The target was a ricin B lectin domain-containing protein from the fungus *Botryobasidium botryosum*, and the binder was a nanobody, a single antibody domain that grips with three loops, CDR1 to CDR3. Nothing was tested at the bench: the structures and the effects on binding are all a model's predictions.

Target: MAPLLPGDYRIHRGTRDAALLGHSPGALVAFHQPSLHPNLRNWHIQPQHNGTYTIQNVKTGKFLAYPEKEDRVGGSLWPCQWRIEHGPDPSQYFLMVPGSPFVLDILESRSCVTHLALDFLHDKQGSSQVWTLTPSSD
Starting nanobody: QVQLQESGGGLVQPGGSLRLSCAASGSISDFSSVGWYRQPPGKQREWVATIKSSGKIGYADSVKGRFAISRDNAKNTVYLQMNDLKPEDTAVYYCNAMRGDAQSWGQGTQVTVSS

Predicted complex (target, then binder):
Amino acid sequence: MAPLLPGDYRIHRGTRDAALLGHSPGALVAFHQPSLHPNLRNWHIQPQHNGTYTIQNVKTGKFLAYPEKEDRVGGSLWPCQWRIEHGPDPSQYFLMVPGSPFVLDILESRSCVTHLALDFLHDKQGSSQVWTLTPSSD
Amino acid sequence: QVQLQESGGGLVQPGGSLRLSCAASGSISDFSSVGWYRQPPGKQREWVATIKSSGKIGYADSVKGRFAISRDNAKNTVYLQMNDLKPEDTAVYYCNAMRGDAQSWGQGTQVTVSS
């Protein structure tokens, strides 16, 4: 795996970004257009000595974190470890829970808010569950 | 931290069946997922099957169609029914439960498939 450089990134699919929906403990991460949440869509990705990464919201300092009971992903005061693996294209990655079958994905919704969630990895060779990681200029 | 205890392992001939049990010290409905992993001799631990709190079930490709995970909430127990066992299924089988960033593991139960 080519190393992902430490730094600030947007985590996105097309024009929509993973963004933290607030500052409170347990705030959910949602998949939004950038114009709605410009300050909460930047994530500092930091490699750890064990080959995993932390993913920390630049504005709030909250870490992208595994859900307590439901599948919905949120922000936490405590770091969580993520395994980041290359997808089929150079800028695309799976964001995985180490030692598990789970990847970061979206929760389909008919509402105007799309939440991020963990789901089973079902096609490691496909692009339906990957994210584009783009260095942030801000 | 929940305590997990596996049972039901043993020696079985190819084509045979075993049912593993994992008893939890707390309510299994309190976890986002419960599942089974295995460690074959000389290999890394690998995922086998998971049931999520939503009821959604996933299986590793190598066991799909042969193994079935289920749970009994009244007994706080998760089961793995293993059918049509093959020598490559030989491993120590571990129960796992996830809640947030915490993972709990059982001590493991040995399954040996040999003529």

Residues are numbered sequentially along each chain as shown. The site posed a mixed chemical problem. Its aromatic residues, Y66, F102 and F120, called for greasy contact, while E68, E70, D71 and D119 placed negative charge among them, relieved by a lone K69. Nearby, the loop from V97 to P101 offered backbone for hydrogen bonding. In the starting model, the binder's K52 and K56 answered the acids, W47 and T50 lay against F120, and CDR3 followed the loop around P67 and E68. This design was the first template. Each variant was compared with the current template and replaced it only if it was predicted to bind better.

### G58N/D101E

Two substitutions came together. In CDR2, G58 only grazed the target's F120; in CDR3, D101 packed against Y66. N58 brought a larger polar side chain, and E101 kept the acid but lengthened it.

The pair was a far poorer predicted binder, and the template stood. The model settled on no trustworthy pose, so there were no contacts to explain the drop or to divide the blame.

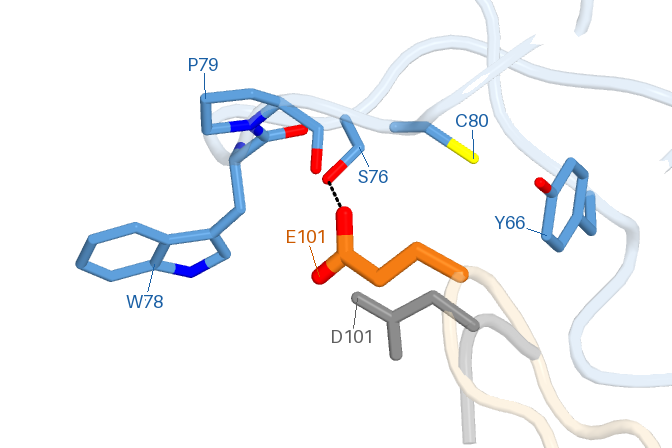
Close-up of D101E, with the old side chain gray, the new one orange and the target's Y66, S76, W78, P79 and C80 blue. Each close-up shows one of several predicted models, with close polar atoms joined by dashes; some don't hold up in repeat predictions, and the text doesn't count them.

### D30S

D30, in CDR1, sat at the edge of the interface, lightly touching the target's K69. Serine removed its negative charge.

The variant was predicted to bind about as well as the template, which was kept. S30 still touched K69 lightly. Elsewhere, K52 lost its salt bridge with D119 and G100 its backbone hydrogen bond with P67, so neither loss alone need be costly in the model.

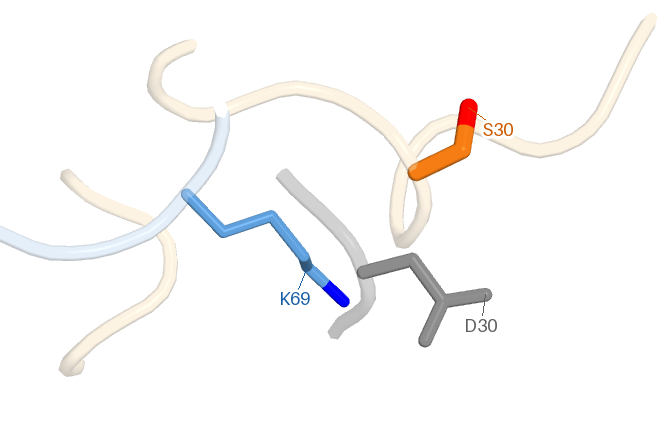
Close-up of D30S beside the target's K69.

### K56W

K56, in CDR2, formed a salt bridge with the target's D119 and lay against F120. Tryptophan offered a large aromatic surface in place of the charge.

This substitution was expected to hurt badly, and the template stayed. No reliable pose emerged. A likely reason is that tryptophan has no positive charge with which to answer D119.

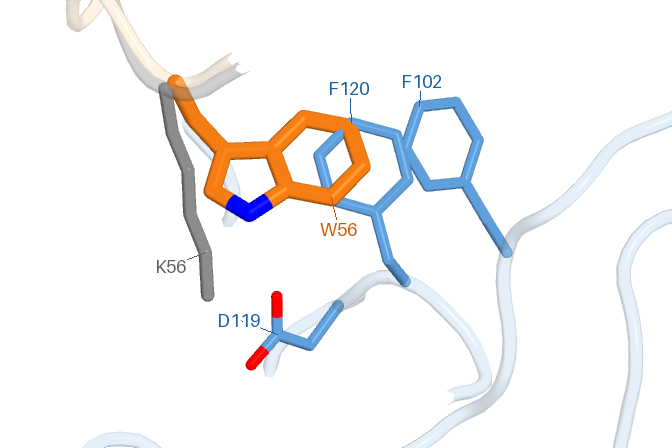
K56W laid onto the template's pose, near the target's F102, D119 and F120.

### G100F

G100, in CDR3, had no side chain and met the target through backbone hydrogen bonds with P67 and E68. Phenylalanine put a bulky ring there.

The result was a poorer predicted binder, so G100 remained. F100 packed against E68 and kept the backbone bond to it, but the one to P67 was gone, as was the bond from the side chain of Y37 to the backbone of G99. The ring was probably too bulky for a spot where the backbone ran close to the target.

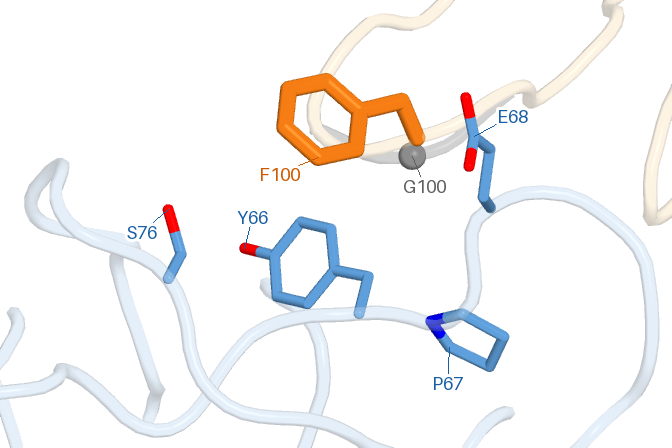
Close-up of G100F with the target's Y66, P67, E68 and S76.

### S32E/R99S

S32, in CDR1, packed against the target's K69, and R99, in CDR3, lay against E68. This variant introduced an acid at the first position and removed a positive charge at the second.

It was a far poorer predicted binder, and the template was unchanged. The model gave no dependable pose. Both changes made the binder more negative against an acid-rich surface, which may be why, but the pair could not show which mattered more.

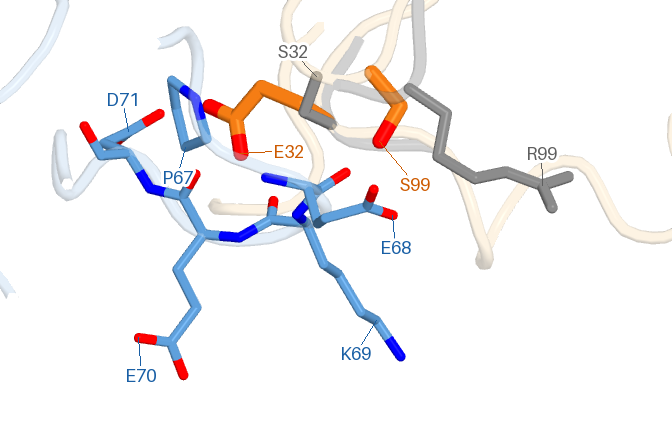
S32E/R99S laid onto the template's pose, near the target's P67, E68, K69, E70 and D71.

### S32E

Here the CDR1 substitution was made alone, again replacing the small serine that rested on K69.

On its own, S32E still made a poorer predicted binder, though the drop was smaller than for the pair. The template held. E32 sat close to the target's D71, and repulsion between the two acids is the likely cause. S53 also lost its side-chain hydrogen bond to the backbone of K69, and M98 its packing on F102.

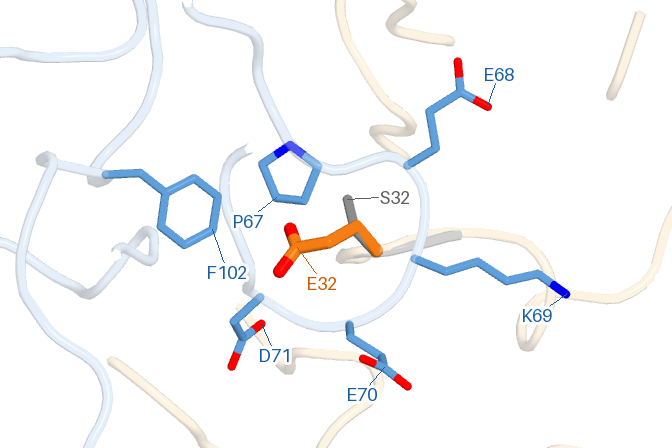
Close-up of S32E with the target's P67, E68, K69, E70, D71 and F102.

### S32P/Q103E

Proline replaced S32 at its place against K69, while in CDR3 glutamate replaced Q103, which had brushed the target's P98.

The variant was a poorer predicted binder and was not adopted. P32 reached both P67 and K69, but E103 held no steady contact. The side chains of Y37 and S53 also lost their hydrogen bonds to the backbones of G99 and K69, losses that may have outweighed the added packing. Neither substitution can be blamed separately.

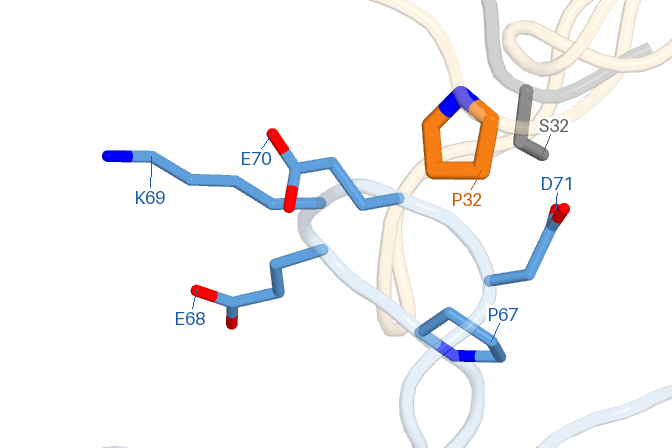
Close-up of S32P with the target's P67, E68, K69, E70 and D71.

### G100V

Valine, smaller than phenylalanine but branched, was tried at G100, again where the backbone bonded to P67 and E68.

It too was expected to hurt, and glycine stayed. V100 packed against E68, but both backbone bonds disappeared. S32 moved from K69 to P67, T50 gained contact with F102, and D101 came away from Y66. Even this modest side chain was probably more than the position could accommodate.

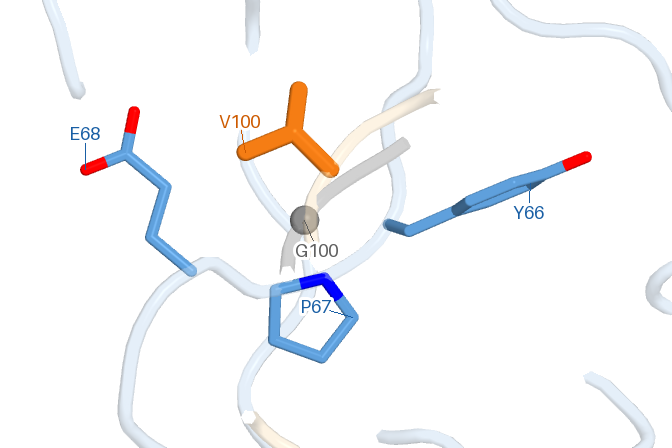
Close-up of G100V with the target's Y66, P67 and E68.

### K52R/G58M

K52 was the busiest residue of CDR2: it formed salt bridges with D71 and D119, packed against F102 and F120, and hydrogen-bonded to the backbone of L118. Arginine kept its charge in a bulkier group. Beside it, G58, which grazed F120, became methionine.

The pair was a far poorer predicted binder, so both original residues were retained. M58 did pack against F120, but R52 kept only D71 as a salt-bridge partner and lost its own contact with F120. S33, Y37 and D101 each lost a contact as well. Arginine's larger head may have fitted less well between the two acids, although M58 could equally be at fault.

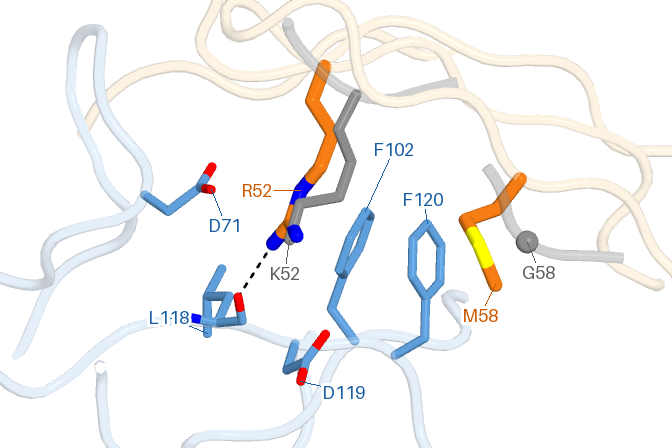
Close-up of K52R/G58M with the target's D71, F102, L118, D119 and F120.

### M98I

M98, in CDR3, rested on the target's F102. Isoleucine was also greasy, but shorter and branched.

The exchange gave a poorer predicted binder, and methionine remained. I98 lay against S100 instead of F102. K52 lost its bonds to L118 and D119, and S53 its bond to K69, while S29 and Q103 gained hydrogen bonds. The shorter side chain may simply have reached F102 less well, but so many contacts shifted that the cause is uncertain.

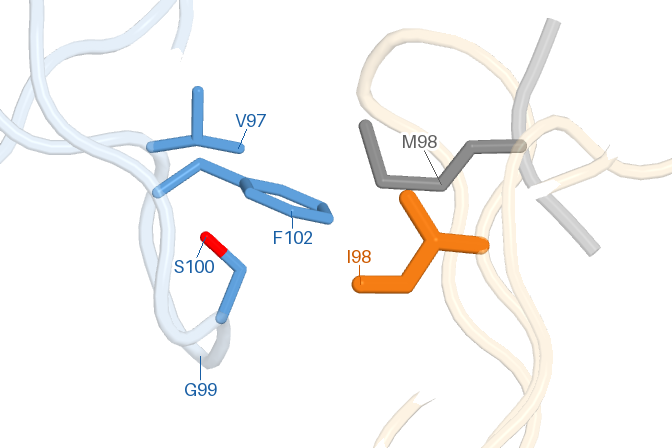
Close-up of M98I with the target's V97, G99, S100 and F102.

### S32T/G58T

Threonine was placed at two positions: S32, against K69, and G58, at the fringe of F120.

Together they made a far poorer predicted binder, and the template did not change. With no credible pose, the contacts offer no explanation, and the two effects cannot be separated.

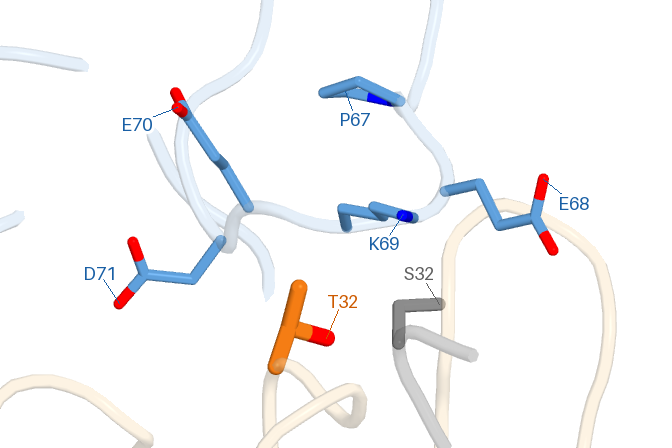
Close-up of S32T with the target's P67, E68, K69, E70 and D71.

### T50F

T50, in CDR2, packed against the target's F120. Phenylalanine offered an aromatic partner for that ring.

The variant was a poorer predicted binder, so threonine was kept. F50 touched both F120 and the target's P101, more than T50 had, so the contacts do not explain the loss. The extra bulk may have strained a tightly filled spot.

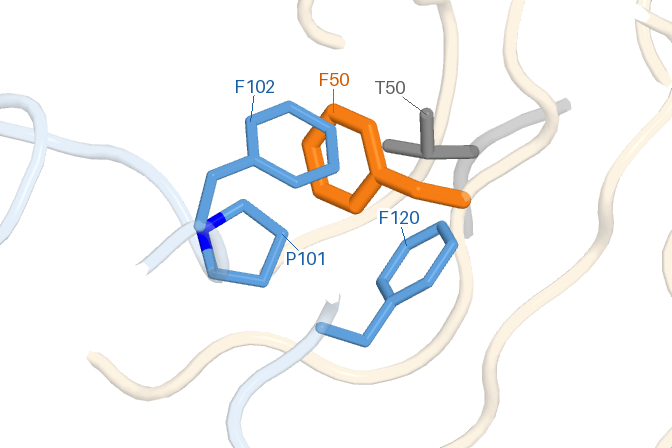
Close-up of T50F with the target's P101, F102 and F120.

### K52R/G100V

This variant joined arginine at K52, the residue bridging D71 and D119, to valine at G100, the glycine bonded through its backbone to P67 and E68.

It was expected to hurt, and neither substitution was carried forward. R52 kept its packing on F102 and F120 and its bond to L118, but again paired only with D71. V100 once more lost both backbone bonds. Since G100V alone was also predicted to be poorer, valine's bulk may account for much of this result; the share due to K52R is unknown.

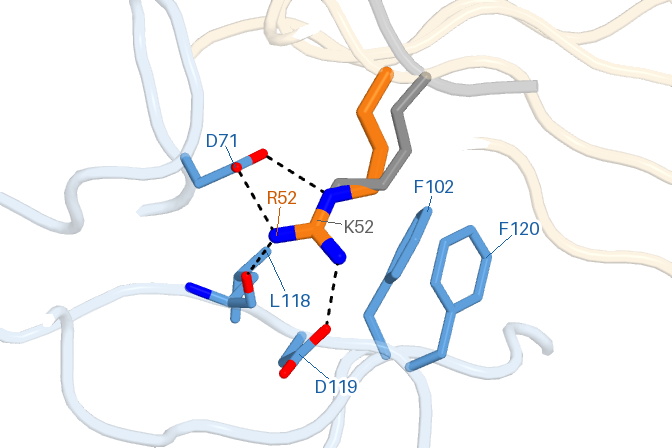
Close-up of K52R with the target's D71, F102, L118, D119 and F120.

### S33N/I57M

S33, in CDR1, packed against F102, and I57, in CDR2, lightly touched F120. Asparagine and methionine replaced them.

The pair was a poorer predicted binder, and the template remained. Both new residues kept their predecessors' contacts, and S32 gained a backbone bond with E68. K52 lost its salt bridge with D119, but D30S had lost it without a predicted penalty, so the contacts leave this result largely unexplained.

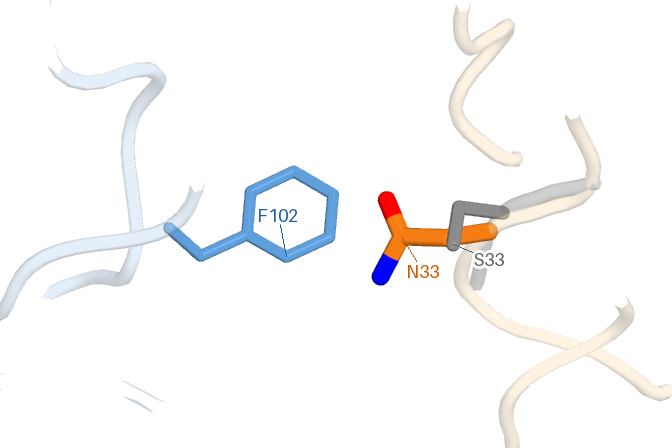
Close-up of S33N beside the target's F102.

### M98R/D101P

Two CDR3 residues changed: M98, which packed against F102, became arginine, and D101, which lay against Y66, became proline.

This was a better predicted binder, and both substitutions entered the new template. P101 of the binder kept the contact with Y66, while R98 spread light contacts from Y66 across the V97 to S100 loop to F102. Gaining a positive charge and losing a negative one probably suited the acid-rich target, though the two contributions were not separated.

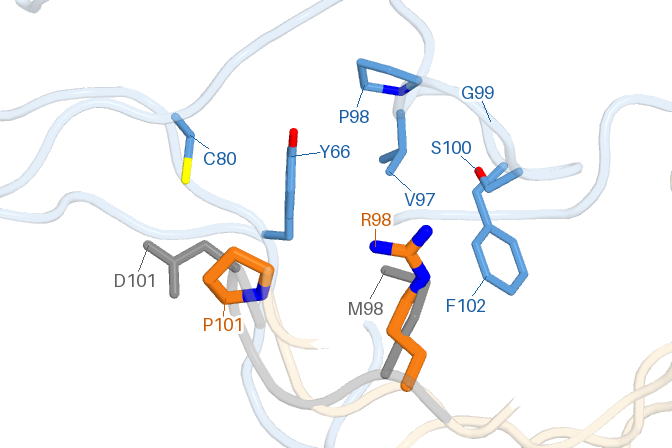
Close-up of M98R/D101P with the target's Y66, C80, V97, P98, G99, S100 and F102.

### T50P

In the new template, T50 still packed against F120. Proline made the position rigid.

The variant was a far poorer predicted binder, and T50 was kept. P50 touched F120 and the target's P101, but W47 shifted from F120 to S100, and Y37 and S53 lost their hydrogen bonds to the target's backbone. Proline's rigidity may have disturbed the neighboring residues.

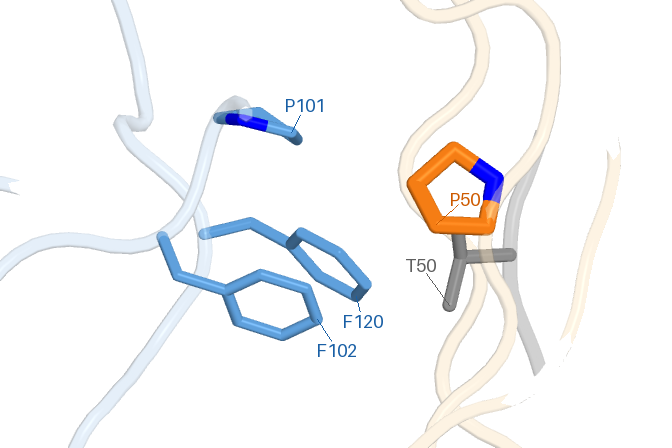
Close-up of T50P with the target's P101, F102 and F120.

### S32F

S32, still resting on K69, was replaced by phenylalanine, a large aromatic residue.

The result was a better predicted binder, and F32 joined R98 and P101 in the template. F32 packed against P67, K69, E70, D71, F102 and L118, and its backbone bonded to that of E68. R98 gained a side-chain bond to the backbone of G99, while the binder's P101 lost its contact with Y66. The broad greasy surface of the ring, with no added charge, is the likely advantage.

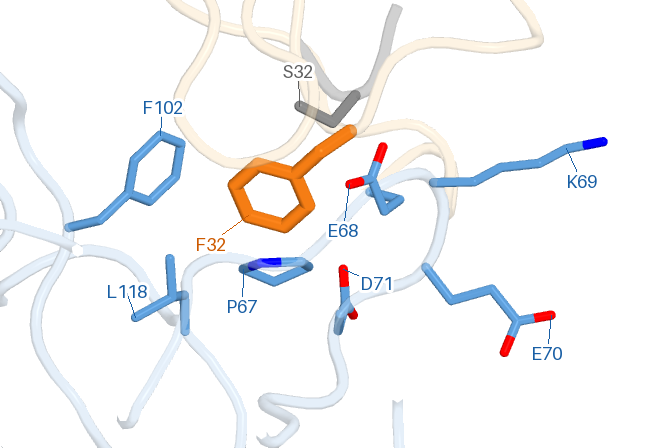
Close-up of S32F with the target's P67, E68, K69, E70, D71, F102 and L118.

### F31E/G100M

F31, in CDR1, lightly touched E68 and K69, and G100 now kept a backbone bond with P67 alone. Glutamate and methionine took their places.

The pair was a far poorer predicted binder, and the template was retained. M100 packed against Y66, V97, F102 and L118, but F32 lost its contacts with P67 and E70 and its backbone bond with E68. M100 may have crowded F32, though E31 also put an acid near E68, and the two effects were not separated.

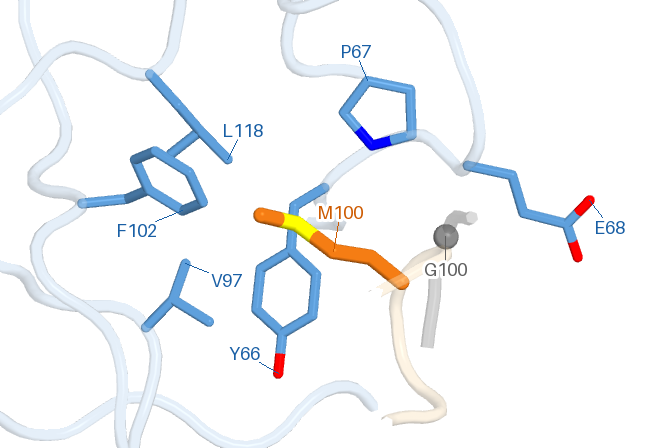
Close-up of G100M with the target's Y66, P67, E68, V97, F102 and L118.

### The design that stood at the end

The overall best was the starting nanobody carrying S32F, M98R and D101P, a far better predicted binder than the original.

Final nanobody: QVQLQESGGGLVQPGGSLRLSCAASGSISDFFSVGWYRQPPGKQREWVATIKSSGKIGYADSVKGRFAISRDNAKNTVYLQMNDLKPEDTAVYYCNARRGPAQSWGQGTQVTVSS

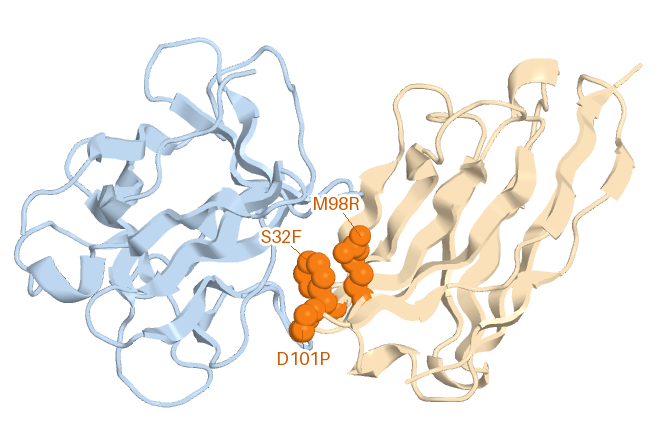
The whole final complex, target pale blue and binder pale orange, with the side chains that differ from the start as orange spheres.

### What this target wants from a binder

The predictions favor a broad, uncharged aromatic at position 32, where phenylalanine covered the surface from P67 to L118. Glutamate there was expected to hurt, and the variants with proline or threonine also did worse, though each carried a second change.

They favor positive charge facing the acids. K56 opposite D119 should stay, since tryptophan was heavily penalized. K52, between D71 and D119, looks best as lysine, but arginine was tried only alongside other changes. R99 near E68 is worth keeping, with the same caution. At 98 and 101, arginine and proline helped as a pair, so neither can be credited alone.

Position 100 calls for glycine: phenylalanine and valine were each expected to hurt, and methionine failed in company. Position 50 favors the small threonine over phenylalanine or proline, even though both kept contact with F120. Every variant that changed G58 did far worse, but always with a partner, so leaving it alone is prudent rather than proven.

Above all, the predictions warn against adding acids near E68 and D71, and against judging a substitution by contact alone: several variants gained packing and were still predicted to bind less well.